# Substitutions in a minibinder against a *Sandaracinus amylolyticus* protein

The target was the pyridoxamine 5'-phosphate oxidase N-terminal domain-containing protein from *Sandaracinus amylolyticus*.

Target sequence: MLSAELVDVLESGPSMLIATRDAQRMPECTRAVGVVVRGPARVTIFVPRAVGARAVANLAVEPRIALTFSRPHDHRTYQLKGTTTAVRDASDDERAIVESYRASFAVALDVVGIPRRVTMRVSTWPAVAIDLDVTDVFEQTPGPAAGARLS

Starting binder sequence: MIREIIRLFFKQMNNIIKSIKDWLDVDDKEGKKPEADEILRRGVMPFLGPHFLQWRRKVRRRRRR

Structure prediction before any mutation:
Amino acid sequence: MLSAELVDVLESGPSMLIATRDAQRMPECTRAVGVVVRGPARVTIFVPRAVGARAVANLAVEPRIALTFSRPHDHRTYQLKGTTTAVRDASDDERAIVESYRASFAVALDVVGIPRRVTMRVSTWPAVAIDLDVTDVFEQTPGPAAGARLS
Amino acid sequence: MIREIIRLFFKQMNNIIKSIKDWLDVDDKEGKKPEADEILRRGVMPFLGPHFLQWRRKVRRRRRR
């Protein structure tokens, strides 16, 4: 399900966004601040607790979630679709994942002209962890295949 | 040149938004939820901000050659 090319982009410090919706079909979006691959169709997504609270609360009534991530320097973009199996506080052991993501994101944005010190001010902790079963993968890189289902 | 970058930026944003709406069943049968569209645009547009900046930098570099 998760190809090596996709995982390379995911682990490169990409821009990351989640989307959820409430019982009235109203969407919420918030930035993700880390993702770790747990298995061939499983990821854990990290979201800042305060700014992400509304988007995360939706998962109690509608567990479907979309994660979009994009590498700034070449625009490689994927969207994962799946269902949430758990929402929990990120553990102390998982803080290293969130901190490593911020560092990588800072490097990725520096490549496109944003100083690292700007990006290192992004608040990432405390965080909520969202455990997700991935059911669909979409290409969203600009080009003729944009919007195509990959798996 | 700048108009084409803007067009590509909004095309990518609209593709991402359409895919989100399809997955989460956001739209009603009339296809008109202007508040939902606004929420999605406000989320996706800043997420794509670094991409717009990168496109602009490449155009400026080419003109200086």
């Amino acid at each position: 399900m998760l190809s090596a090319e996709l995982v390379d982009v995911l682990e490169s410090g990409p821009s990351m966004l989640i989307a959820t919706r409430d019982a009235q079909r109203m969407p919420e979006c918030t930035r993700a601040v880390g993702v770790v691959v747990r298995g061939p169709a499983r990821v854990t997504i990290f979201v800042p607790r305060a700014v992400g609270a509304r988007a995360v609360a939706n998962l109690a009534v509608e567990p479907r979630i979309a994660l979009t991530f994009s590498r700034p320097h070449d625009h490689r973009t994927y969207q994962l679709k799946g269902t949430t199996t758990a929402v929990r506080d990120a553990s102390d052991d998982e803080r290293a994942i969130v901190e490593s993501y911020r560092a990588s994101f800072a490097v990725a944005l520096d490549v496109v002209g944003i100083p690292r010190r700007v990006t290192m001010r992004v608040s990432t902790w405390p965080a909520v962890a969202i455990d997700l079963d991935v059911t669909d993968v979409f290409e969203q890189t600009p080009g003729p295949a944009a919007g195509a289902r990959l798996s | 040149m700048i108009r084409e970058i803007i067009r590509l930026f909004f095309k990518q944003m609209n593709n991402i938004i359409k895919s989100i709406k399809d997955w989460l069943d956001v739209d009603d049968k009339e296809g008109k939820k202007p508040e939902a569209d606004e929420i999605l645009r406000r989320g996706v547009m800043p997420f794509l901000g670094p991409h717009f900046l990168q496109w602009r930098r490449k155009v400026r570099r080419r003109r200086r050659r």

All structures and binding outcomes here were predicted from modelled complexes, not measured.

## Design 1

Gln12→Glu/Leu24→Arg/Gln54→Leu/Trp55→Phe presumably made the binder far inferior to the running best, the starting sequence. No reliable complex emerged. Gln12 had hydrogen-bonded to target Thr77 and the Gln140 backbone, Gln54 to the target His73 backbone, and Trp55 to target His75. Leucine and phenylalanine side chains cannot form such bonds, and Arg24 may have been repelled by target Arg21 and Arg64.

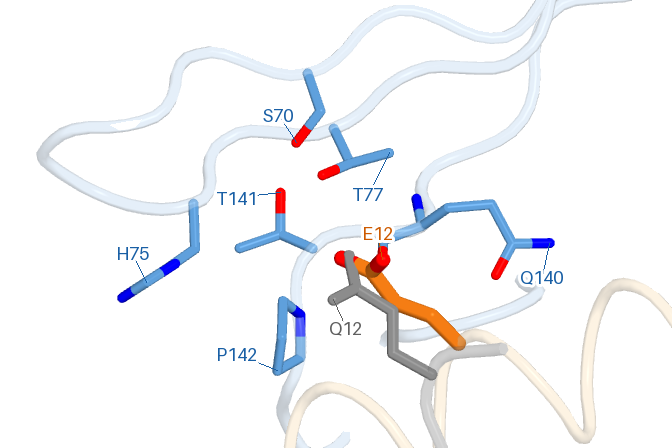
Gln12→Glu overlaid on the earlier pose near target Thr77, Gln140 and Pro142, with the old side chain gray, the new one orange and target residues blue. Each close-up shows one of several predicted models, with close polar atoms joined by dashes; the description keeps to bonds found in a majority of the models.

## Design 2

The binder received Ile16→Met/Leu24→Met/Lys33→Met, and predicted binding declined sharply. The pose became uncertain. Ile16 had rested on target Thr68 and Gln140, and Leu24 on target Ala19, Thr20, Arg21 and Arg64. Flexible methionines may have held these surfaces less firmly, and Met33 lacked the amine with which Lys33 could bond to the target Gln24 backbone.

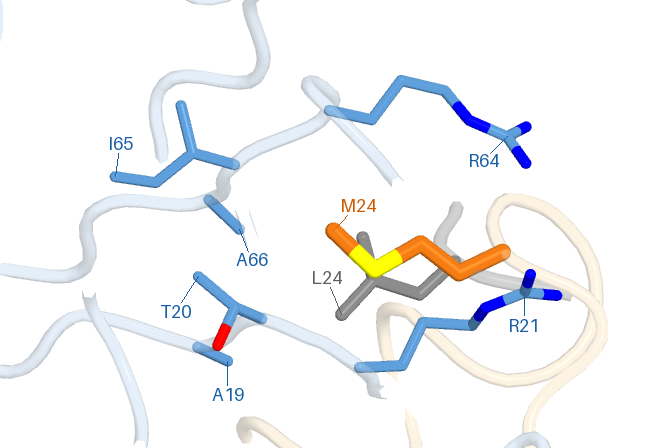
Leu24→Met beside target Ala19, Thr20, Arg21 and Arg64.

## Design 3

For Leu24→Tyr/Phe47→Val/Pro50→Trp/Arg57→Leu, the predicted outcome was a large loss of affinity. Tyr24 hydrogen-bonded to the target backbone at Ala19 and Arg64. However, the smaller Val47 no longer reached target Thr68, Phe69 or Ser70, Trp50 traded target Pro72 and Leu109 for Ile114, and Leu57 left target Val112. These losses along the binder's second helix plausibly outweighed the gains.

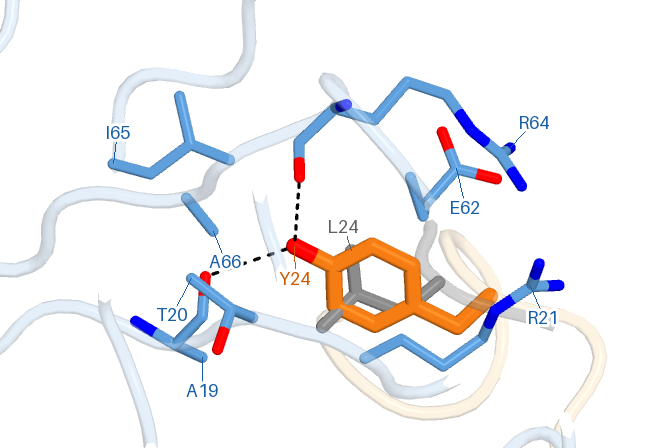
Leu24→Tyr among target Ala19, Arg21, Glu62 and Arg64.

## Design 4

Swapping in Asp25→Glu/Asp27→Trp/Gly43→Phe/Pro46→Tyr was expected to leave a much weaker binder. It had no dependable pose. The aspartates had only grazed the target, Gly43 had brushed target Leu17 and Cys29, and Pro46 had no lasting partner. Lost contacts therefore explained little, though the added rings may have caused crowding.

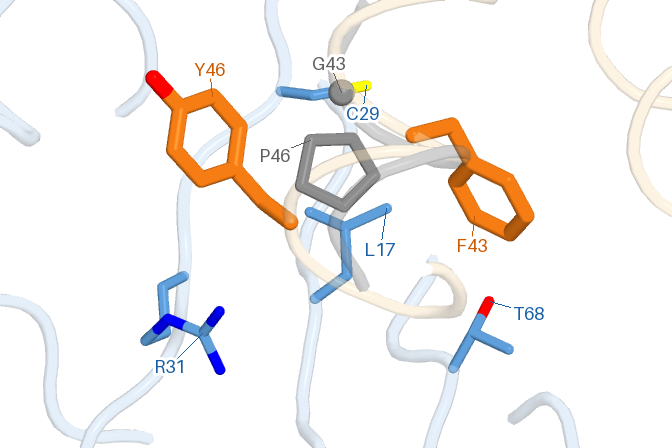
Gly43→Phe/Pro46→Tyr overlaid on the earlier pose near target Leu17, Cys29 and Arg31.

## Design 5

Per the model, Ile16→Glu/Leu24→Tyr/Ile39→Gln/Lys58→Ala probably lowered affinity greatly. The binder could not be placed with confidence. Polar side chains replaced the isoleucines that had covered target Thr68 and Pro27, and burying them could have been costly. Lys58 had only skimmed target His73.

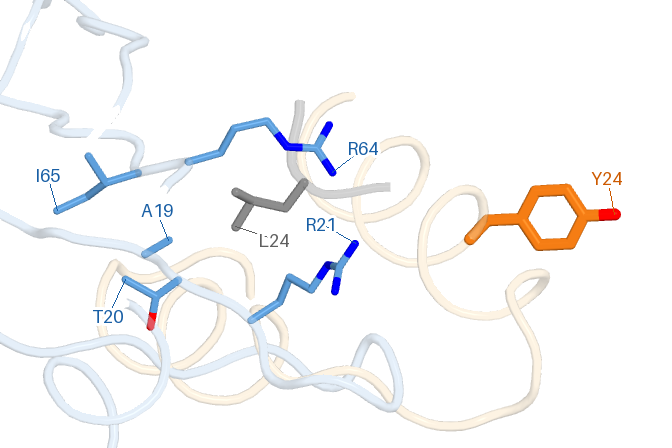
Leu24→Tyr overlaid on the earlier pose near target Ala19, Arg21 and Arg64.

## Design 6

In predicted binding, Ile39→Val/Gly43→Lys/Pro46→Lys left the binder on par with the running best. Val39 kept the hydrophobic contact with target Pro27, Lys43 lay against target Cys29, and Lys46 stayed free. Binder His51 gained a hydrogen bond to target Ser15, perhaps offsetting lost packing on target Pro72, His75 and Ile114. The starting sequence remained the running best.

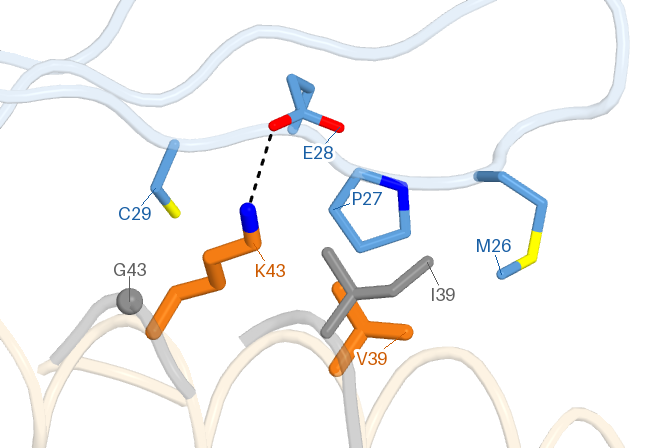
Ile39→Val/Gly43→Lys beside target Pro27 and Cys29.

## Design 7

The substitutions were Gln12→Lys/Ser19→Lys/Trp23→Phe/Leu40→Phe, and the computed result was a steep decline in binding. No convincing pose was found. Ser19 had hydrogen-bonded to target Gln79 and Lys81, so a lysine there may have met crowding and like charge. Trp23 had lain against target Arg64, Ala66 and Lys81, and Leu40 against target Pro27.

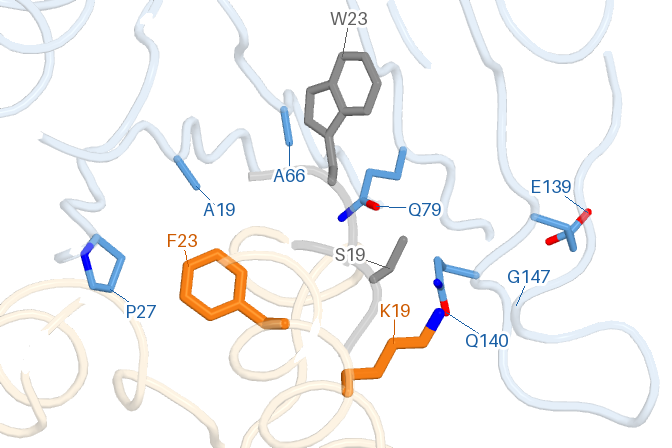
Trp23→Phe/Ser19→Lys overlaid on the earlier pose near target Ala19, Ala66, Gln79 and Gln140.

## Design 8

Ser19→Leu/Arg57→Gly/Lys58→Gln gave a large predicted loss of affinity. The placement was again unreliable. Leu19 may have been too bulky beside target Gln79 and Lys81. Gly57 removed the side chain that had touched target Val112, and glycine also tends to loosen helices.

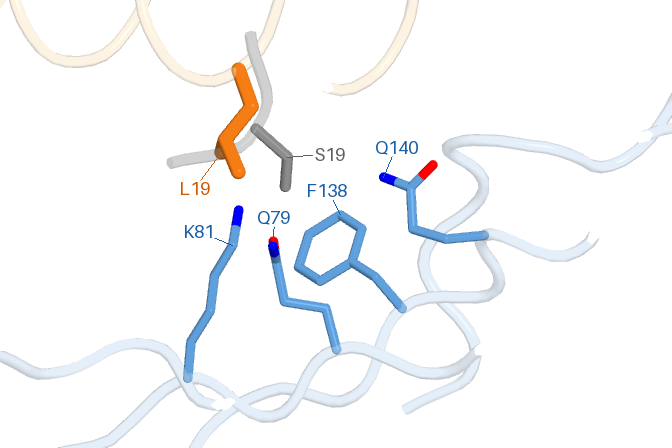
Ser19→Leu overlaid on the earlier pose near target Gln79, Lys81 and Phe138.

## Design 9

Introducing Ile16→Leu/Val26→Thr/Ala36→Gly/Phe47→Leu was predicted to weaken binding greatly. The complex was poorly defined. Phe47 had spanned target Ser15 to Leu17 and Thr68 to Ser70, a broad surface that leucine might cover less well. Thr26 and Gly36 also offered less nonpolar surface to target Pro27.

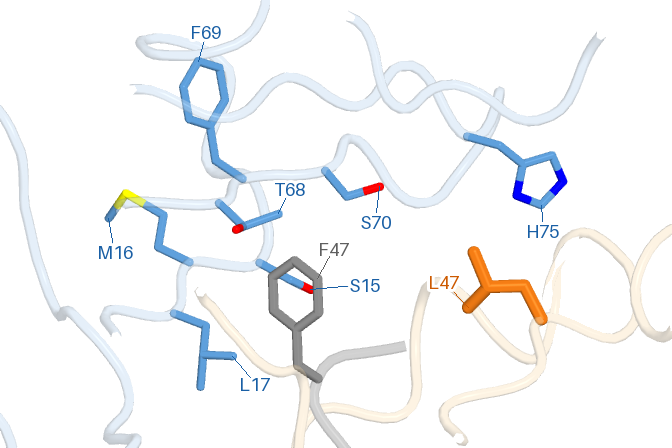
Phe47→Leu overlaid on the earlier pose near target Ser15, Leu17, Thr68 and Ser70.

## Design 10

According to the model, Ile16→Met/Lys33→Ile/Leu40→Ser probably reduced affinity substantially. No trustworthy pose resulted. Ser40 put a small polar group where leucine had covered target Pro27, and Ile33 had no side-chain donor for the target Gln24 backbone. As in design 2, Met16 came with a substitution at position 33, so its own effect stayed unknown.

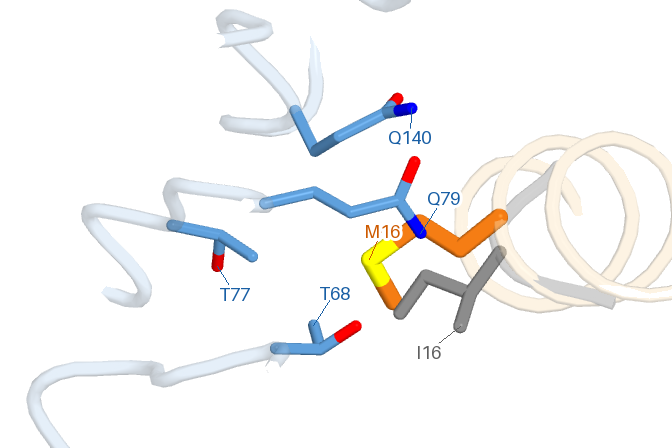
Ile16→Met beside target Thr68, Gln79 and Gln140.

## Design 11

Leu24→Asp/Val26→Ala/Glu35→Leu/His51→Arg presumably made binding far poorer than that of the running best. The model settled on no clear arrangement. Although target arginines flanked position 24, aspartate probably could not replace leucine's nonpolar packing. Ala26 offered less to target Pro27, and Arg51 may have fitted badly where histidine had hydrogen-bonded to target Ser70.

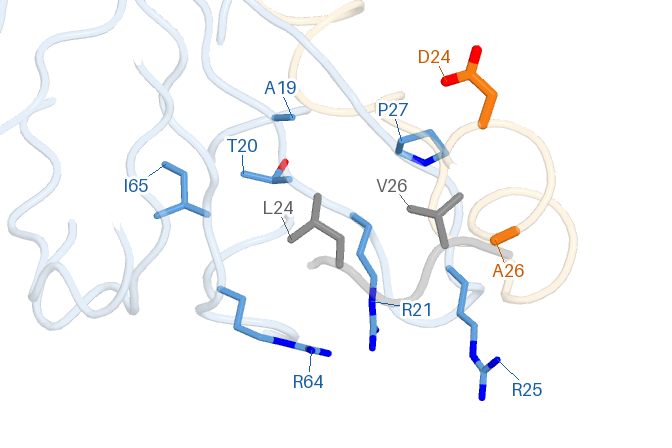
Leu24→Asp/Val26→Ala overlaid on the earlier pose near target Arg21, Pro27 and Arg64.

## Design 12

With Ser19→Gly/Val26→Ile/Pro34→Glu, predicted binding improved. Gly19 gave up serine's side-chain hydrogen bonds but kept the backbone bond to target Lys81. Nearby, the backbones of binder Asn15 and Ile16 gained bonds to target Gln140 and Gln79, suggesting that the first helix sat more snugly. The larger Ile26 reached target Arg21 as well as Pro27, while Glu34 made no steady contact. All three substitutions were carried forward in the new running best.

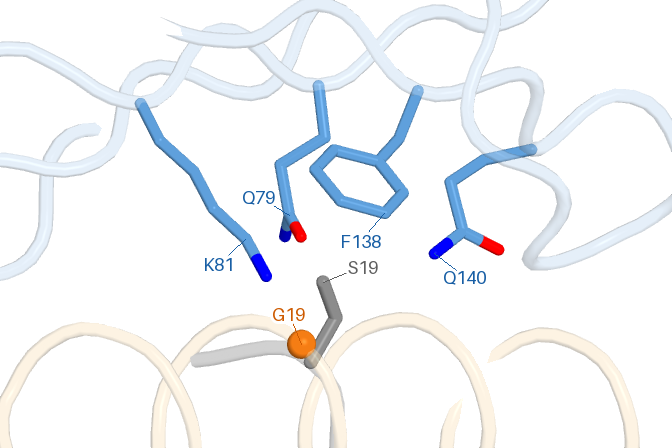
Ser19→Gly beside target Gln79, Lys81, Phe138 and Gln140.

## Design 13

For Ile16→Gln/Leu24→Trp/Leu40→Val, the prediction was a large loss of affinity. The binder adopted a different pose. Gln16 hydrogen-bonded to target Ser15 and Thr68, on the surface that binder Phe47 had occupied. Trp24 left target Arg21 and Arg64 for Pro27 to Cys29, and Val40 lost its hold on target Pro27. The new bonds apparently did not compensate for the original packing.

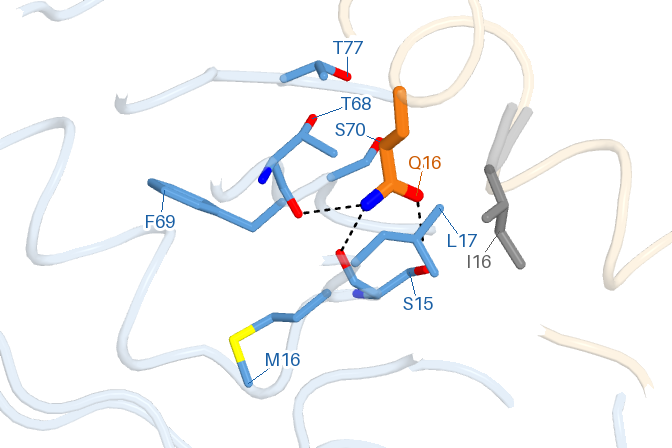
Ile16→Gln near target Ser15, Leu17 and Thr68, with the old binder overlaid on the new pose.

## Design 14

Swapping in Ile20→Ser/Leu24→Lys/Ala36→Thr/Phe47→Tyr was expected to leave a far weaker binder. Its position on the target was uncertain. Each substitution added polarity at a packing site: Ile20 had touched target Ala19, and Ala36 target Met26 and Pro27. Lys24 may have been repelled by the target arginines, and the Tyr47 hydroxyl may have lacked room near target Ser70.

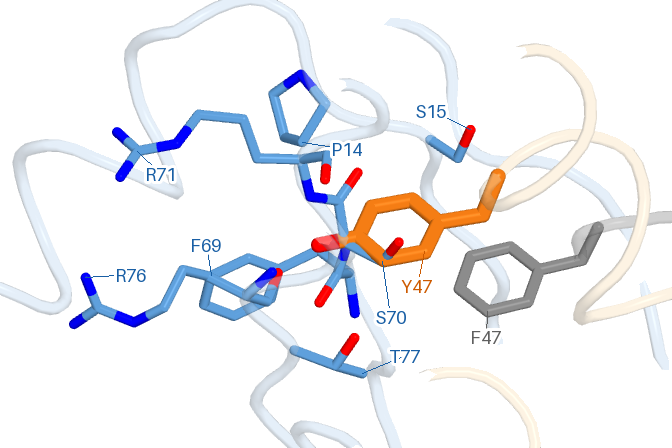
Phe47→Tyr overlaid on the earlier pose near target Ser15, Phe69 and Ser70.

## Design 15

Per the model, Gln12→Leu/Ile20→Leu/Leu24→Phe/Glu35→Asp probably left affinity about the same. Leu12 lost glutamine's hydrogen bonds but still touched target Pro142, suggesting that those bonds were dispensable. Leu20 stayed on target Ala19, and Phe24 kept leucine's partners while adding target Ile65. The shorter Asp35 only grazed target Met26. Design 12 remained the running best.

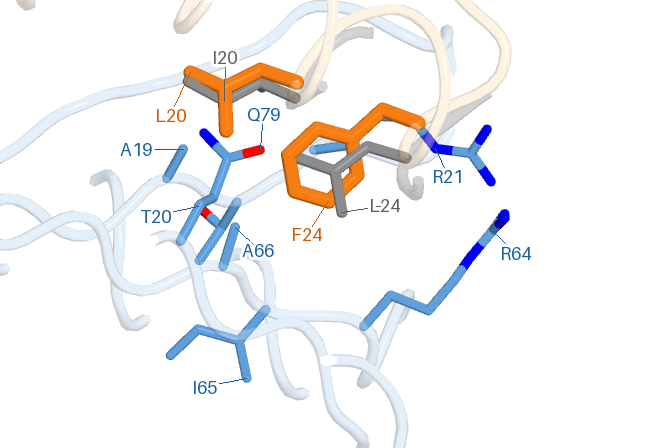
Leu24→Phe/Ile20→Leu beside target Ala19, Arg21, Arg64 and Ile65.

## Design 16

Ile26→Val/Phe47→Asp/Arg57→His presumably made binding inferior to that of the running best. Asp47 formed a salt bridge with target Arg31 but gave up target Met16 and Thr68 to Ser70. Val26 lost target Arg21, and His57 kept neither arginine's bond to the target Val111 backbone nor its packing on Val112. The charge pair seemingly could not repay these losses.

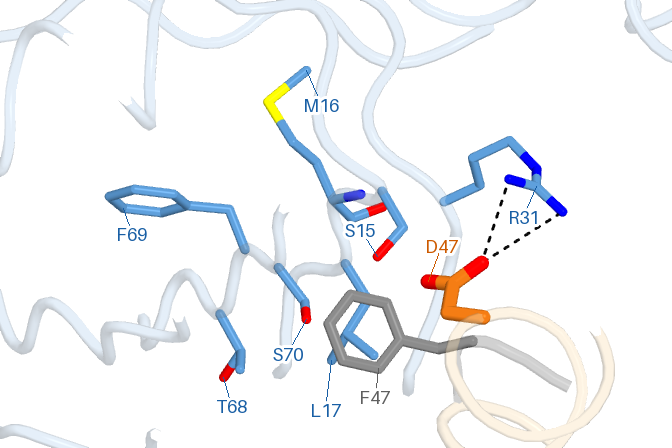
Phe47→Asp among target Ser15, Leu17, Arg31 and Thr68.

## Design 17

The binder received Gln12→Phe/Ile16→Leu/Trp23→Ala/Lys32→Asn, and the computed outcome was an improvement in binding. Phe12 replaced hydrogen bonding with packing on target Thr77 and Pro142, and Leu16 added packing on target Gln79. Ala23 kept only target Lys81 from tryptophan's many partners, but binder Ile20 and Leu24 now reached target Ala66, perhaps using the vacated space. Asn32 stayed on target Met26. Although binder Gly19 and Asp27 lost backbone bonds, the combination became the running best, with no single substitution separable as the cause.

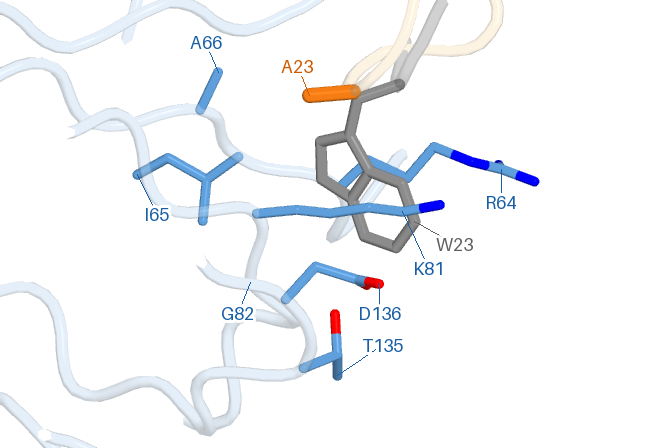
Trp23→Ala beside target Arg64, Ile65, Ala66 and Lys81.

## Design 18

Ala23→Asp/Ile39→Met/Phe47→Trp/Gln54→Tyr gave a large predicted loss of affinity. No credible pose remained. Trp47 may have overfilled the site between target Ser15 and Ser70, and Tyr54 may have disrupted glutamine's bond to the target His73 backbone. Any attraction between Asp23 and target Lys81 was apparently insufficient, and the effect of Met39 near target Pro27 was unresolved.

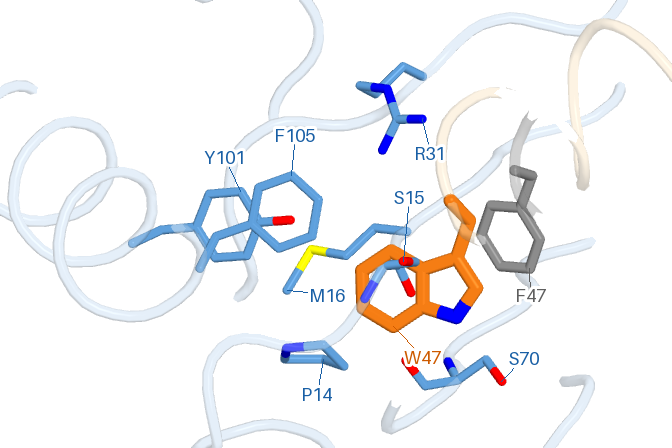
Phe47→Trp overlaid on the earlier pose near target Ser15, Met16, Arg31 and Ser70.

## Design 19

Introducing Leu16→Ile/Ala36→Val/Pro50→Ile was predicted to leave an about equally good binder. Ile50 extended across the hydrophobic patch of target Leu109, Val112 and Ile114, and Val36 added target Met26. Ile16 lost packing on target Gln79 and Gln140, while binder Ile20 and Leu24 slipped off target Ala66. Gains and losses plausibly cancelled, and the running best was unchanged.

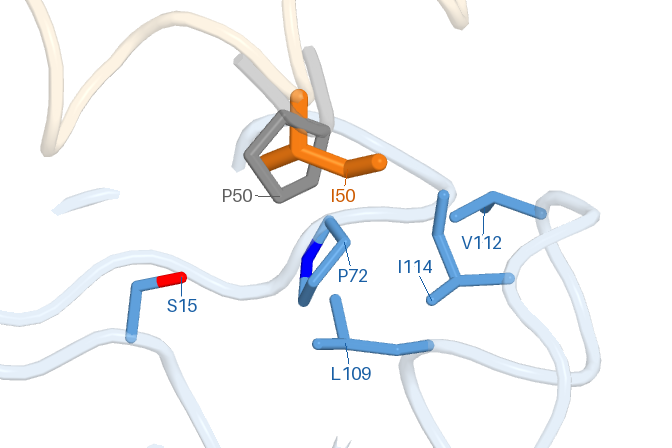
Pro50→Ile beside target Pro72, Leu109, Val112 and Ile114.

## The best design and what the predictions favor

Design 17 was the best overall, with a confidently modelled interface and far better predicted binding than the start. It carried Gln12→Phe/Ile16→Leu/Ser19→Gly/Trp23→Ala/Val26→Ile/Lys32→Asn/Pro34→Glu.

Final binder sequence: MIREIIRLFFKFMNNLIKGIKDALDIDDKEGNKEEADEILRRGVMPFLGPHFLQWRRKVRRRRRR

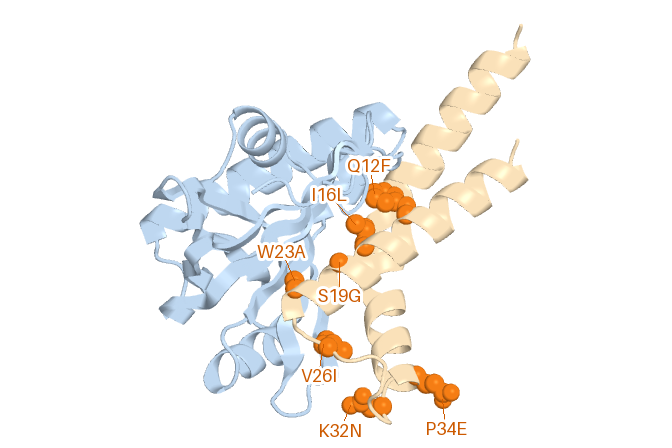
The final complex, with the target pale blue, the binder pale orange and side chains that differ from the start as orange spheres.

Every design combined substitutions, so preferences at single positions remained inferences.

On the binder's first helix, the predictions favored nonpolar packing: phenylalanine at 12 against target Thr77 and Pro142, leucine or isoleucine at 16 against target Thr68 and at 20 against target Ala19, and leucine or phenylalanine at 24 between target Arg21 and Arg64. Small residues suited positions 19 and 23, near target Lys81. Binder Ile26, Ala36, Ile39 and Leu40 gathered around target Pro27, with valine tolerated at 36 and 39.

On the second helix, the predictions favored keeping Phe47 across the target strands at Ser15 to Leu17 and Thr68 to Ser70, since every design that replaced it fared worse. Proline or isoleucine at 50 suited the patch around target Leu109. Polar contacts belonged further along, where binder His51, Gln54, Trp55 and Arg57 hydrogen-bonded to target Ser70, His75 and the backbones of His73 and Val111.

The predictions disfavored designs with charge at 12, 16, 24 or 47, bulk at 19, less nonpolar surface around target Pro27, or new polar bonds gained at the expense of broad packing.